The target is a polyketide cyclase/dehydrase from Halobacteriales, and the sequence used here may be a single domain of it. The site is a helix near its C-terminus, together with neighbouring loops, strand residues and the N-terminal tail.

Target sequence: MTLNPSETRIGELSFERTPDGPRLVVSREVDAAPAVVWNLLTDTHCWPEWGPSIVGVACEERFVRAGTRGHVRTVGGLELPFHVTECTDRRWTWRVAGVPATGHRVEPLREGCRVAFEVPPLAAAYTLVCWRALATIDQLARNA

The binder is a nanobody (VHH) of 112 residues.

Starting design: EVQLVESGGGLVQAGGSLRLSCVASGITLDDSLLAWYRQPPGNERDWVATIYEDDVLYADSVKGRFTVSRDNAKNTLYLQMNSLEPEDTATYYCWDLWNNIWGQGTLVTVSS

A model of the two together, with the target as the first chain:
């Protein structure tokens, strides 16, 4: 059915160096306060609402911080351990099942913010999931 | 019980075209997050394209030359490769991300 949706439904995709090395970065401008979006990203209770690959989270800490550990249950039925490796300056990163996973950040703008996911190059296929997540985050943040 | 089998690889001259197939069993393609990857000789696997529902995203190196499509009646994912270049030489794999299942790969060789 879909021939090539190209860029009609997709925000920005770029290649950047991060503290964790080179990453594919998927981003979207959101008309909401940076703090509102940051809360959505760090609140484990919200992950199933915006993360298309996540159906459940088991974590004793509601809001993640560096060193937070828990488990995510995926759409495919896997239950995977996670470990938050960094959570500072409106950026947090994690490892899932021992492998470096997405980075998440919020950049304040004059009006609103830019929300970005940092995807390891080997996991580039996941960028489509990140586009879907950003659209949902946008919707949730504006309705907050 | 989920299985992906690629086929359609072969030798083709630069500028030519090939269509790769990935036949899925144990899943319905509409419900899956599927990707094409390729592994050039002596190198790591590189992402080519992802399809989920009606959305498709392509790597810059193949955008405009490669097209992903799906035939639900045959439970088959296709990769139409046009304007092939020697740099496209690789083993091509399909991957079901939800189930973390890879196919065995099909070799594409593009001669200059």
């Amino acid at each position: 059915m879909t021939l090539n949706p190209s860029e009609t439904r997709i925000g920005e995709l770029s290649f950047e160096r991060t503290p964790d090395g080179p990453r594919l970065v998927v981003s979207r401008e959101v008309d909401a306060a940076p703090a509102v979006v940051w809360n959505l990203l760090t609140d484990t209770h919200c992950w199933p609402e915006w993360g298309p690959s996540i159906v459940g989270v088991a974590c004793e800490e509601r809001f993640v911080r560096a060193g937070t550990r828990g488990h995510v249950r995926t759409v495919g039925g896997l239950e995977l351990p996670f470990h938050v490796t960094e959570c500072t300056d409106r950026r947090w990163t994690w490892r899932v099942a021992g492998v470096p996973a997405t980075g998440h950040r919020v950049e304040p703008l004059r009006e609103g913010c830019r929300v970005a996911f940092e995807v390891p190059p080997l996991a580039a296929a996941y960028t489509l999931v990140c586009w879907r997540a950003l659209a949902t985050i946008d919707q949730l943040a504006r309705n907050a | 019980e989920v299985q992906l089998v690629e086929s359609g690889g072969g030798l083709v001259q630069a500028g030519g075209s090939l269509r790769l197939s990935c036949v899925a069993s144990g899943i319905t393609l509409d419900d899956s997050l599927l990707a094409w990857y390729r592994q050039p000789p002596g190198n790591e696997r590189d992402w080519v394209a992802t399809i989920y529902e009606d959305d498709v995203l392509y790597a810059d190196s193949v955008k405009g030359r490669f097209t992903v499509s799906r035939d639900n009646a045959k439970n088959t994912l296709y990769l139409q490769m046009n304007s092939l270049e020697p740099e496209d030489t690789a083993t091509y794999y399909c991957w079901d991300l939800w189930n973390n299942i890879w196919g065995q790969g099909t070799l594409v060789t593009v001669s200059s």

Residues are numbered sequentially along each chain, not by an antibody scheme. All structures and binding outcomes here are computed predictions, and none comes from an assay. Each variant is made from the baseline, the best design so far, and compared with it.

## Variant 1: Leu97→Phe

The binder's Leu97, in CDR3, rests against Ala125 of the target helix. With Leu97→Phe, the predicted verdict is that binding worsens. The model cannot place this variant with confidence, so its contacts are unknown. A rigid ring may fit less well than leucine beside the small alanine. The baseline stays.

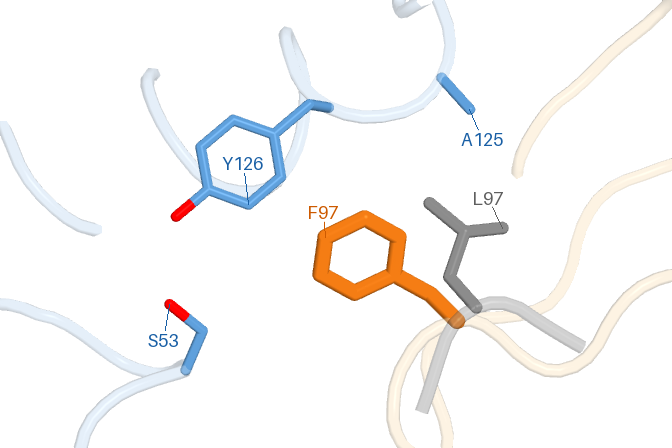
Leu97→Phe near target Ser53, Ala125 and Tyr126, with the old side chain gray, the new one orange and target residues blue. The close-ups each come from a single predicted structure, whose polar contacts are dashed; a bond that most other predictions lack is treated as absent in the text.

## Variant 2: Leu34→Ile

The binder's Leu34, in CDR1, has no lasting contact with the target. Following Leu34→Ile, the binder is predicted to bind about as tightly as the baseline. Isoleucine also stays clear of the target, and a swap between similar hydrophobic residues probably disturbs little. The mutation is not kept.

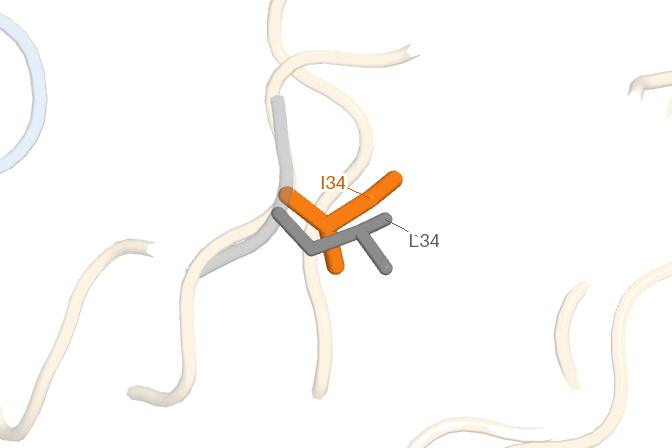
Leu34→Ile, with no target residue close enough to draw.

## Variant 3: Tyr52→His and Tyr58→Asn

In the binder's CDR2, Tyr52 lies against target Leu128 and Arg132, and Tyr58 against target Asn4. Given both mutations, the model expects diminished binding. No reliable pose emerges. Both replacements are smaller and more polar, so lost packing is plausible, though neither can be blamed individually. Both tyrosines stay.

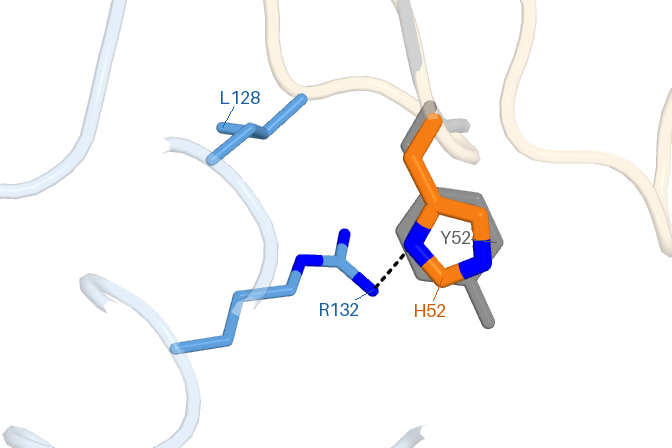
Tyr52→His beside target Leu128 and Arg132.

## Variant 4: Asn99→Pro

The binder's Asn99, in CDR3, only grazes target Gly76. Asn99→Pro is predicted to make the binder less potent at binding than the baseline. Its placement is uncertain, and the faint original contact explains little. Proline restricts the backbone and might displace the neighbouring Trp98, which meets target Ser53 and Val75. The mutation is dropped.

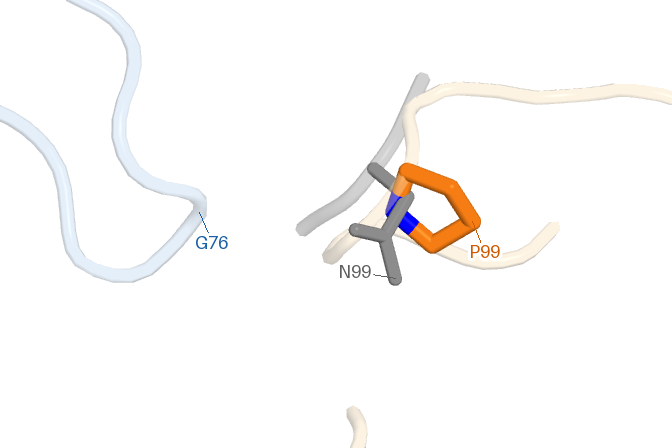
Asn99→Pro, overlaid on the baseline pose, near target Gly76.

## Variant 5: Asp55→Trp

The binder's Asp55, in CDR2, forms salt bridges with target Arg9 and Arg132 and touches Leu128. For Asp55→Trp, the computed verdict is unfavorable. The model settles on no dependable arrangement. Tryptophan can stack against arginine, but that apparently does not replace a compact negative charge here. Asp55 is retained.

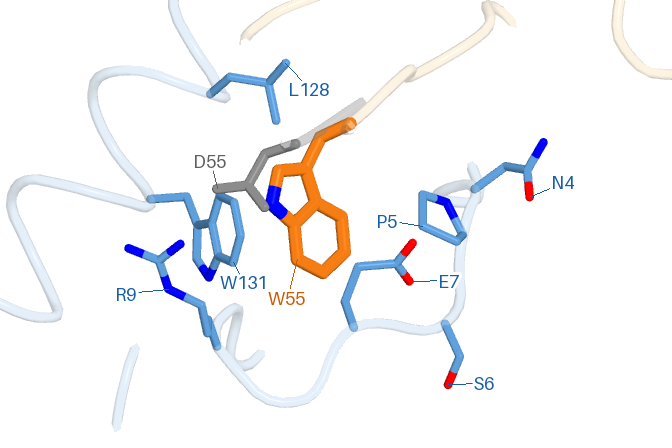
Asp55→Trp among target residues including Arg9, Leu128 and Trp131.

## Variant 6: Leu33→Gly and Tyr52→Asp

The binder's Leu33, in CDR1, contacts target Val129, while Tyr52 covers target Leu128 and Arg132. If both mutations are introduced, the prediction is a large impairment of binding. The resulting pose cannot be trusted. Together the changes strip much of the nonpolar surface facing this part of the helix, a likely cause, though this variant cannot apportion the loss. Neither is kept.

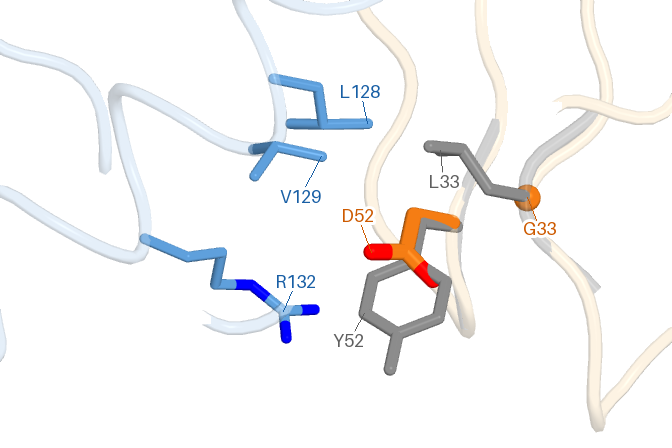
Leu33→Gly and Tyr52→Asp, overlaid on the baseline pose, with target Leu128, Val129 and Arg132.

## Variant 7: Tyr52→Asp

Here the binder's Tyr52, which meets target Leu128 and Arg132, changes alone. The predicted verdict is weaker binding, again without a well-defined pose. Aspartate could in principle pair with the arginine, but it cannot cover the leucine as a tyrosine ring does. The loss is smaller than in variant 6, suggesting that Leu33→Gly adds a cost of its own there. The baseline is unchanged.

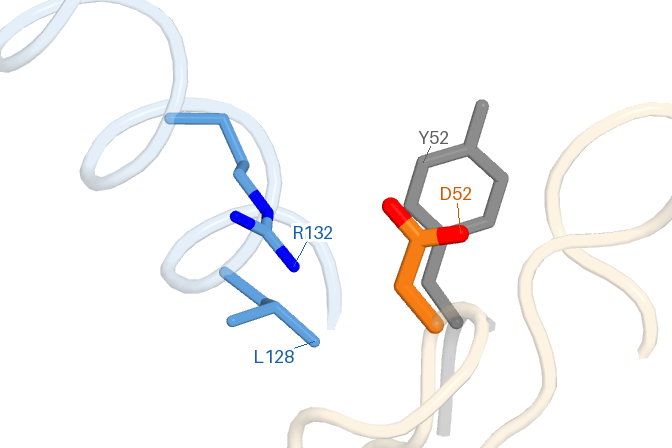
Tyr52→Asp beside target Leu128 and Arg132.

## Variant 8: Asp55→Phe

This mutation replaces the binder aspartate that pairs with target Arg9 and Arg132. Following Asp55→Phe, the binder is expected to bind less tightly. Its position on the target is unresolved. Phenylalanine might suit target Leu128, but it offers the arginines no countercharge. It is not adopted.

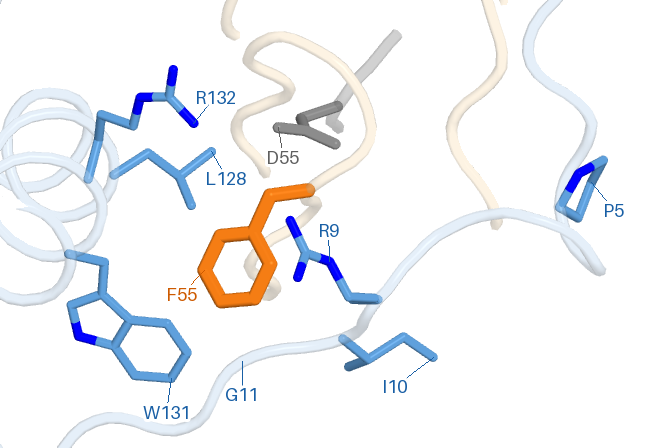
Asp55→Phe among target residues including Arg9, Leu128 and Arg132.

## Variant 9: Thr50→Phe

The binder's Thr50, in CDR2, hydrogen-bonds to the backbone of target Ala125 and sits against Ala125 and Leu128. Given Thr50→Phe, the model expects diminished binding and finds no convincing pose. Phenylalanine has no hydroxyl for that bond and is probably too bulky so close to the helix. Thr50 stays.

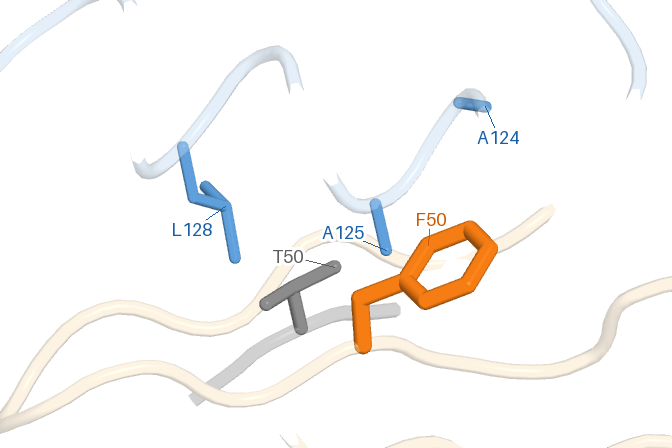
Thr50→Phe facing target Ala124, Ala125 and Leu128.

## Variant 10: Asp55→Gly and Leu57→Tyr

The binder's Asp55 pairs with target Arg9 and Arg132, and its CDR2 neighbour Leu57 brushes target Thr127 and Leu128. The two mutations are predicted to leave the binder far less potent at binding. No credible pose is found. Losing the charge fits the other results at position 55, but glycine's flexibility or tyrosine's bulk could also contribute. Both are discarded.

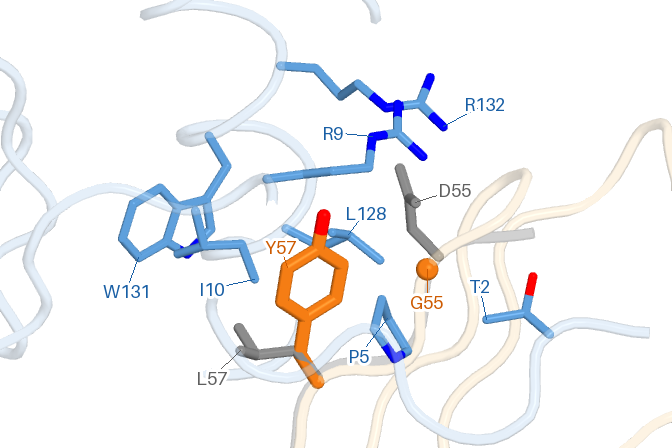
Asp55→Gly and Leu57→Tyr, overlaid on the baseline pose, near target residues including Arg9, Leu128 and Arg132.

## Variant 11: Asp55→Tyr

The binder's Asp55, partner of target Arg9 and Arg132, now becomes an aromatic residue with a hydroxyl. For Asp55→Tyr, the predicted verdict is unfavorable, and the new contacts cannot be read with confidence. Every replacement tried here removes the negative charge and accompanies a predicted loss, which points to the salt bridging as the common factor. The baseline holds.

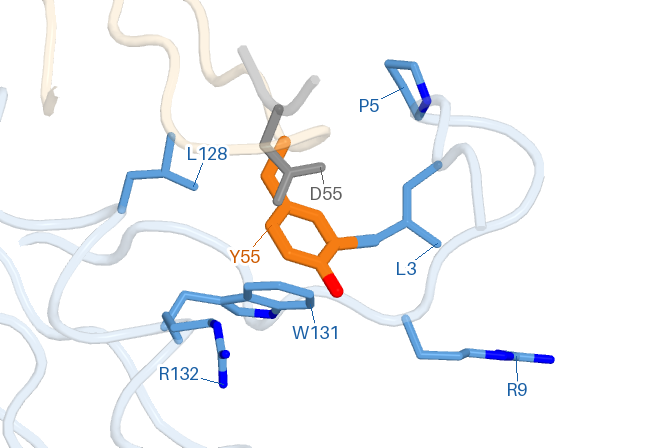
Asp55→Tyr among target residues including Arg9, Leu128 and Arg132.

## Variant 12: Asn99→Ile

The binder's Asn99 makes only glancing contact with target Gly76. If Asn99→Ile is introduced, the prediction is a large improvement in binding. Ile99 settles against Gly76, the pose shifts, and the binder's Leu97 gains contact with target Tyr126. Glycine leaves its backbone exposed, and isoleucine plausibly covers it without the backbone constraint that proline imposes. Some of the gain may come from the overall reseating. This variant becomes the baseline.

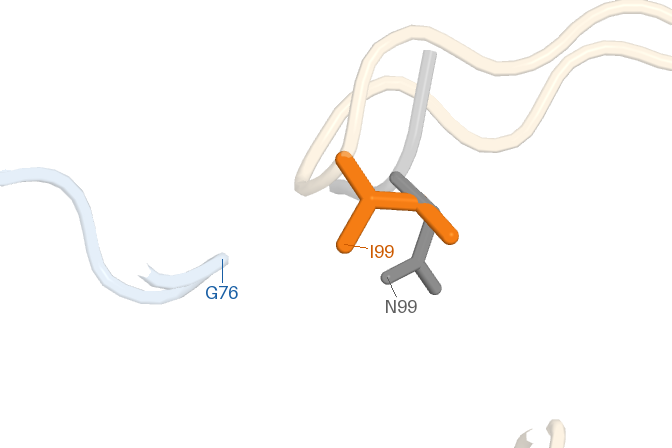
Asn99→Ile next to target Gly76.

## Variant 13: Thr50→Phe

The binder's Thr50, which in the starting pose bonds to the target Ala125 backbone and touches Leu128, is now mutated in the Ile99 background. The computed verdict is much worse binding, with no reliable placement. As in variant 9, a lost hydrogen bond and crowding are the likely reasons, and Ile99 does not make up for them. The baseline keeps Thr50.

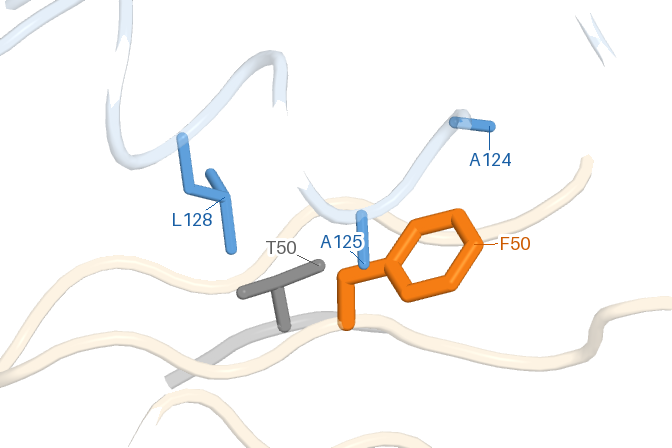
Thr50→Phe with target Ala124, Ala125 and Leu128.

## Variant 14: Asp31→Gly

The binder's Asp31, in CDR1, has no persistent contact with the target. Following Asp31→Gly, the binder is predicted to bind more tightly. Gly31 makes no steady contact either, so the contacts do not explain the gain, although a change in loop shape or charge is possible. The mutation joins Ile99 in the baseline.

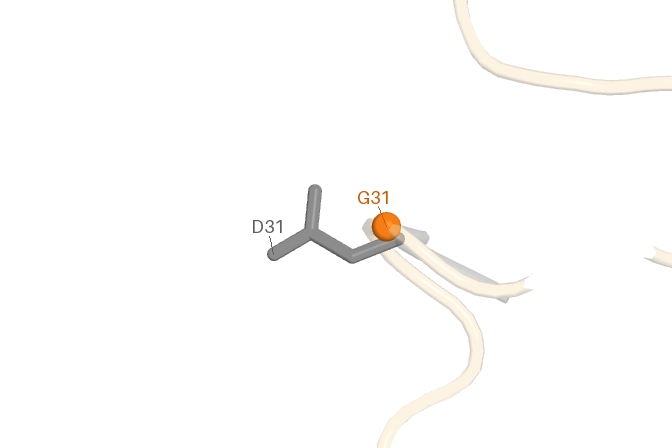
Asp31→Gly, with no target residue near enough to show.

## Variant 15: Leu33→Val and Glu53→Asp

In the current baseline, the binder's Leu33 touches target Tyr126 and Val129, and its CDR2 residue Glu53 forms a salt bridge with target Arg132. Given both mutations, the model expects improved binding. Val33 keeps the Val129 contact but loses Tyr126, Asp53 preserves the salt bridge, and the binder's Trp95 newly meets target Ala125. Shorter side chains of the same chemistry may let the helix sit closer, though neither mutation is tested alone. Both are kept.

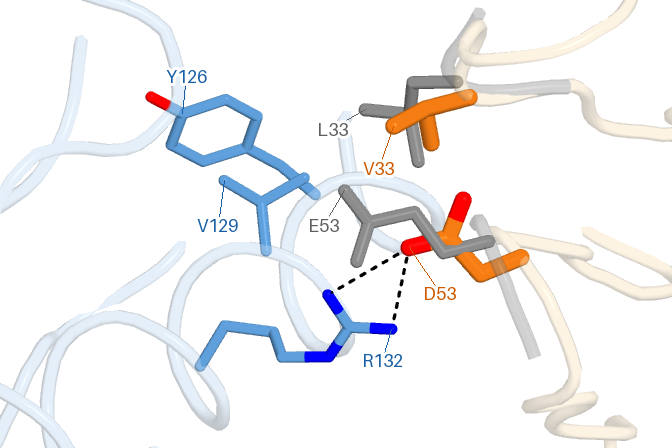
Leu33→Val and Glu53→Asp with target Tyr126, Val129 and Arg132.

## The final design

The best design is variant 15, carrying Asp31→Gly, Leu33→Val, Glu53→Asp and Asn99→Ile. It is predicted to bind far better than the starting design, and its modelled interface is confident.

Final design: EVQLVESGGGLVQAGGSLRLSCVASGITLDGSVLAWYRQPPGNERDWVATIYDDDVLYADSVKGRFTVSRDNAKNTLYLQMNSLEPEDTATYYCWDLWINIWGQGTLVTVSS

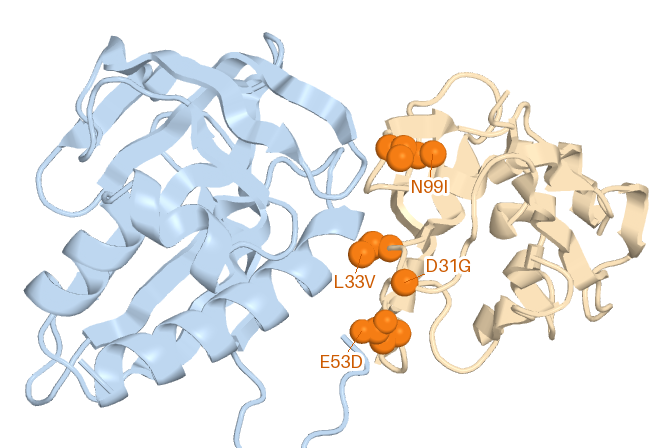
The whole final complex, with the target pale blue, the binder pale orange and the side chains that differ from the start as orange spheres.

## What the predictions favor

The modelled interface centres on target Ala125, surrounded by the binder's Tyr37, Trp47, Thr50, Trp95 and Leu97. Tyr37 hydrogen-bonds to the backbone of target Leu122, Ala124 and Ala125, though it is never varied. Here the predictions favor a small hydroxyl-bearing residue at binder position 50 and leucine at 97, with phenylalanine disfavored at both.

Further along the helix, target Leu128, Val129 and Arg132 call for nonpolar cover beside negative charge. The favored binder has valine at 33, tyrosine at 52 and aspartates at 53 and 55, both paired with Arg132. Aromatic residues at 55 and aspartate at 52 are best avoided, and probably glycine at 33.

At the neighbouring loops, the binder's Trp98, also never varied, spans target Pro52, Ser53, Val75 and Val129. Beside it, the predictions strongly favor isoleucine at 99 against target Gly76, and disfavor proline. Away from the contacts, they prefer glycine to aspartate at binder position 31, for reasons the interface does not reveal.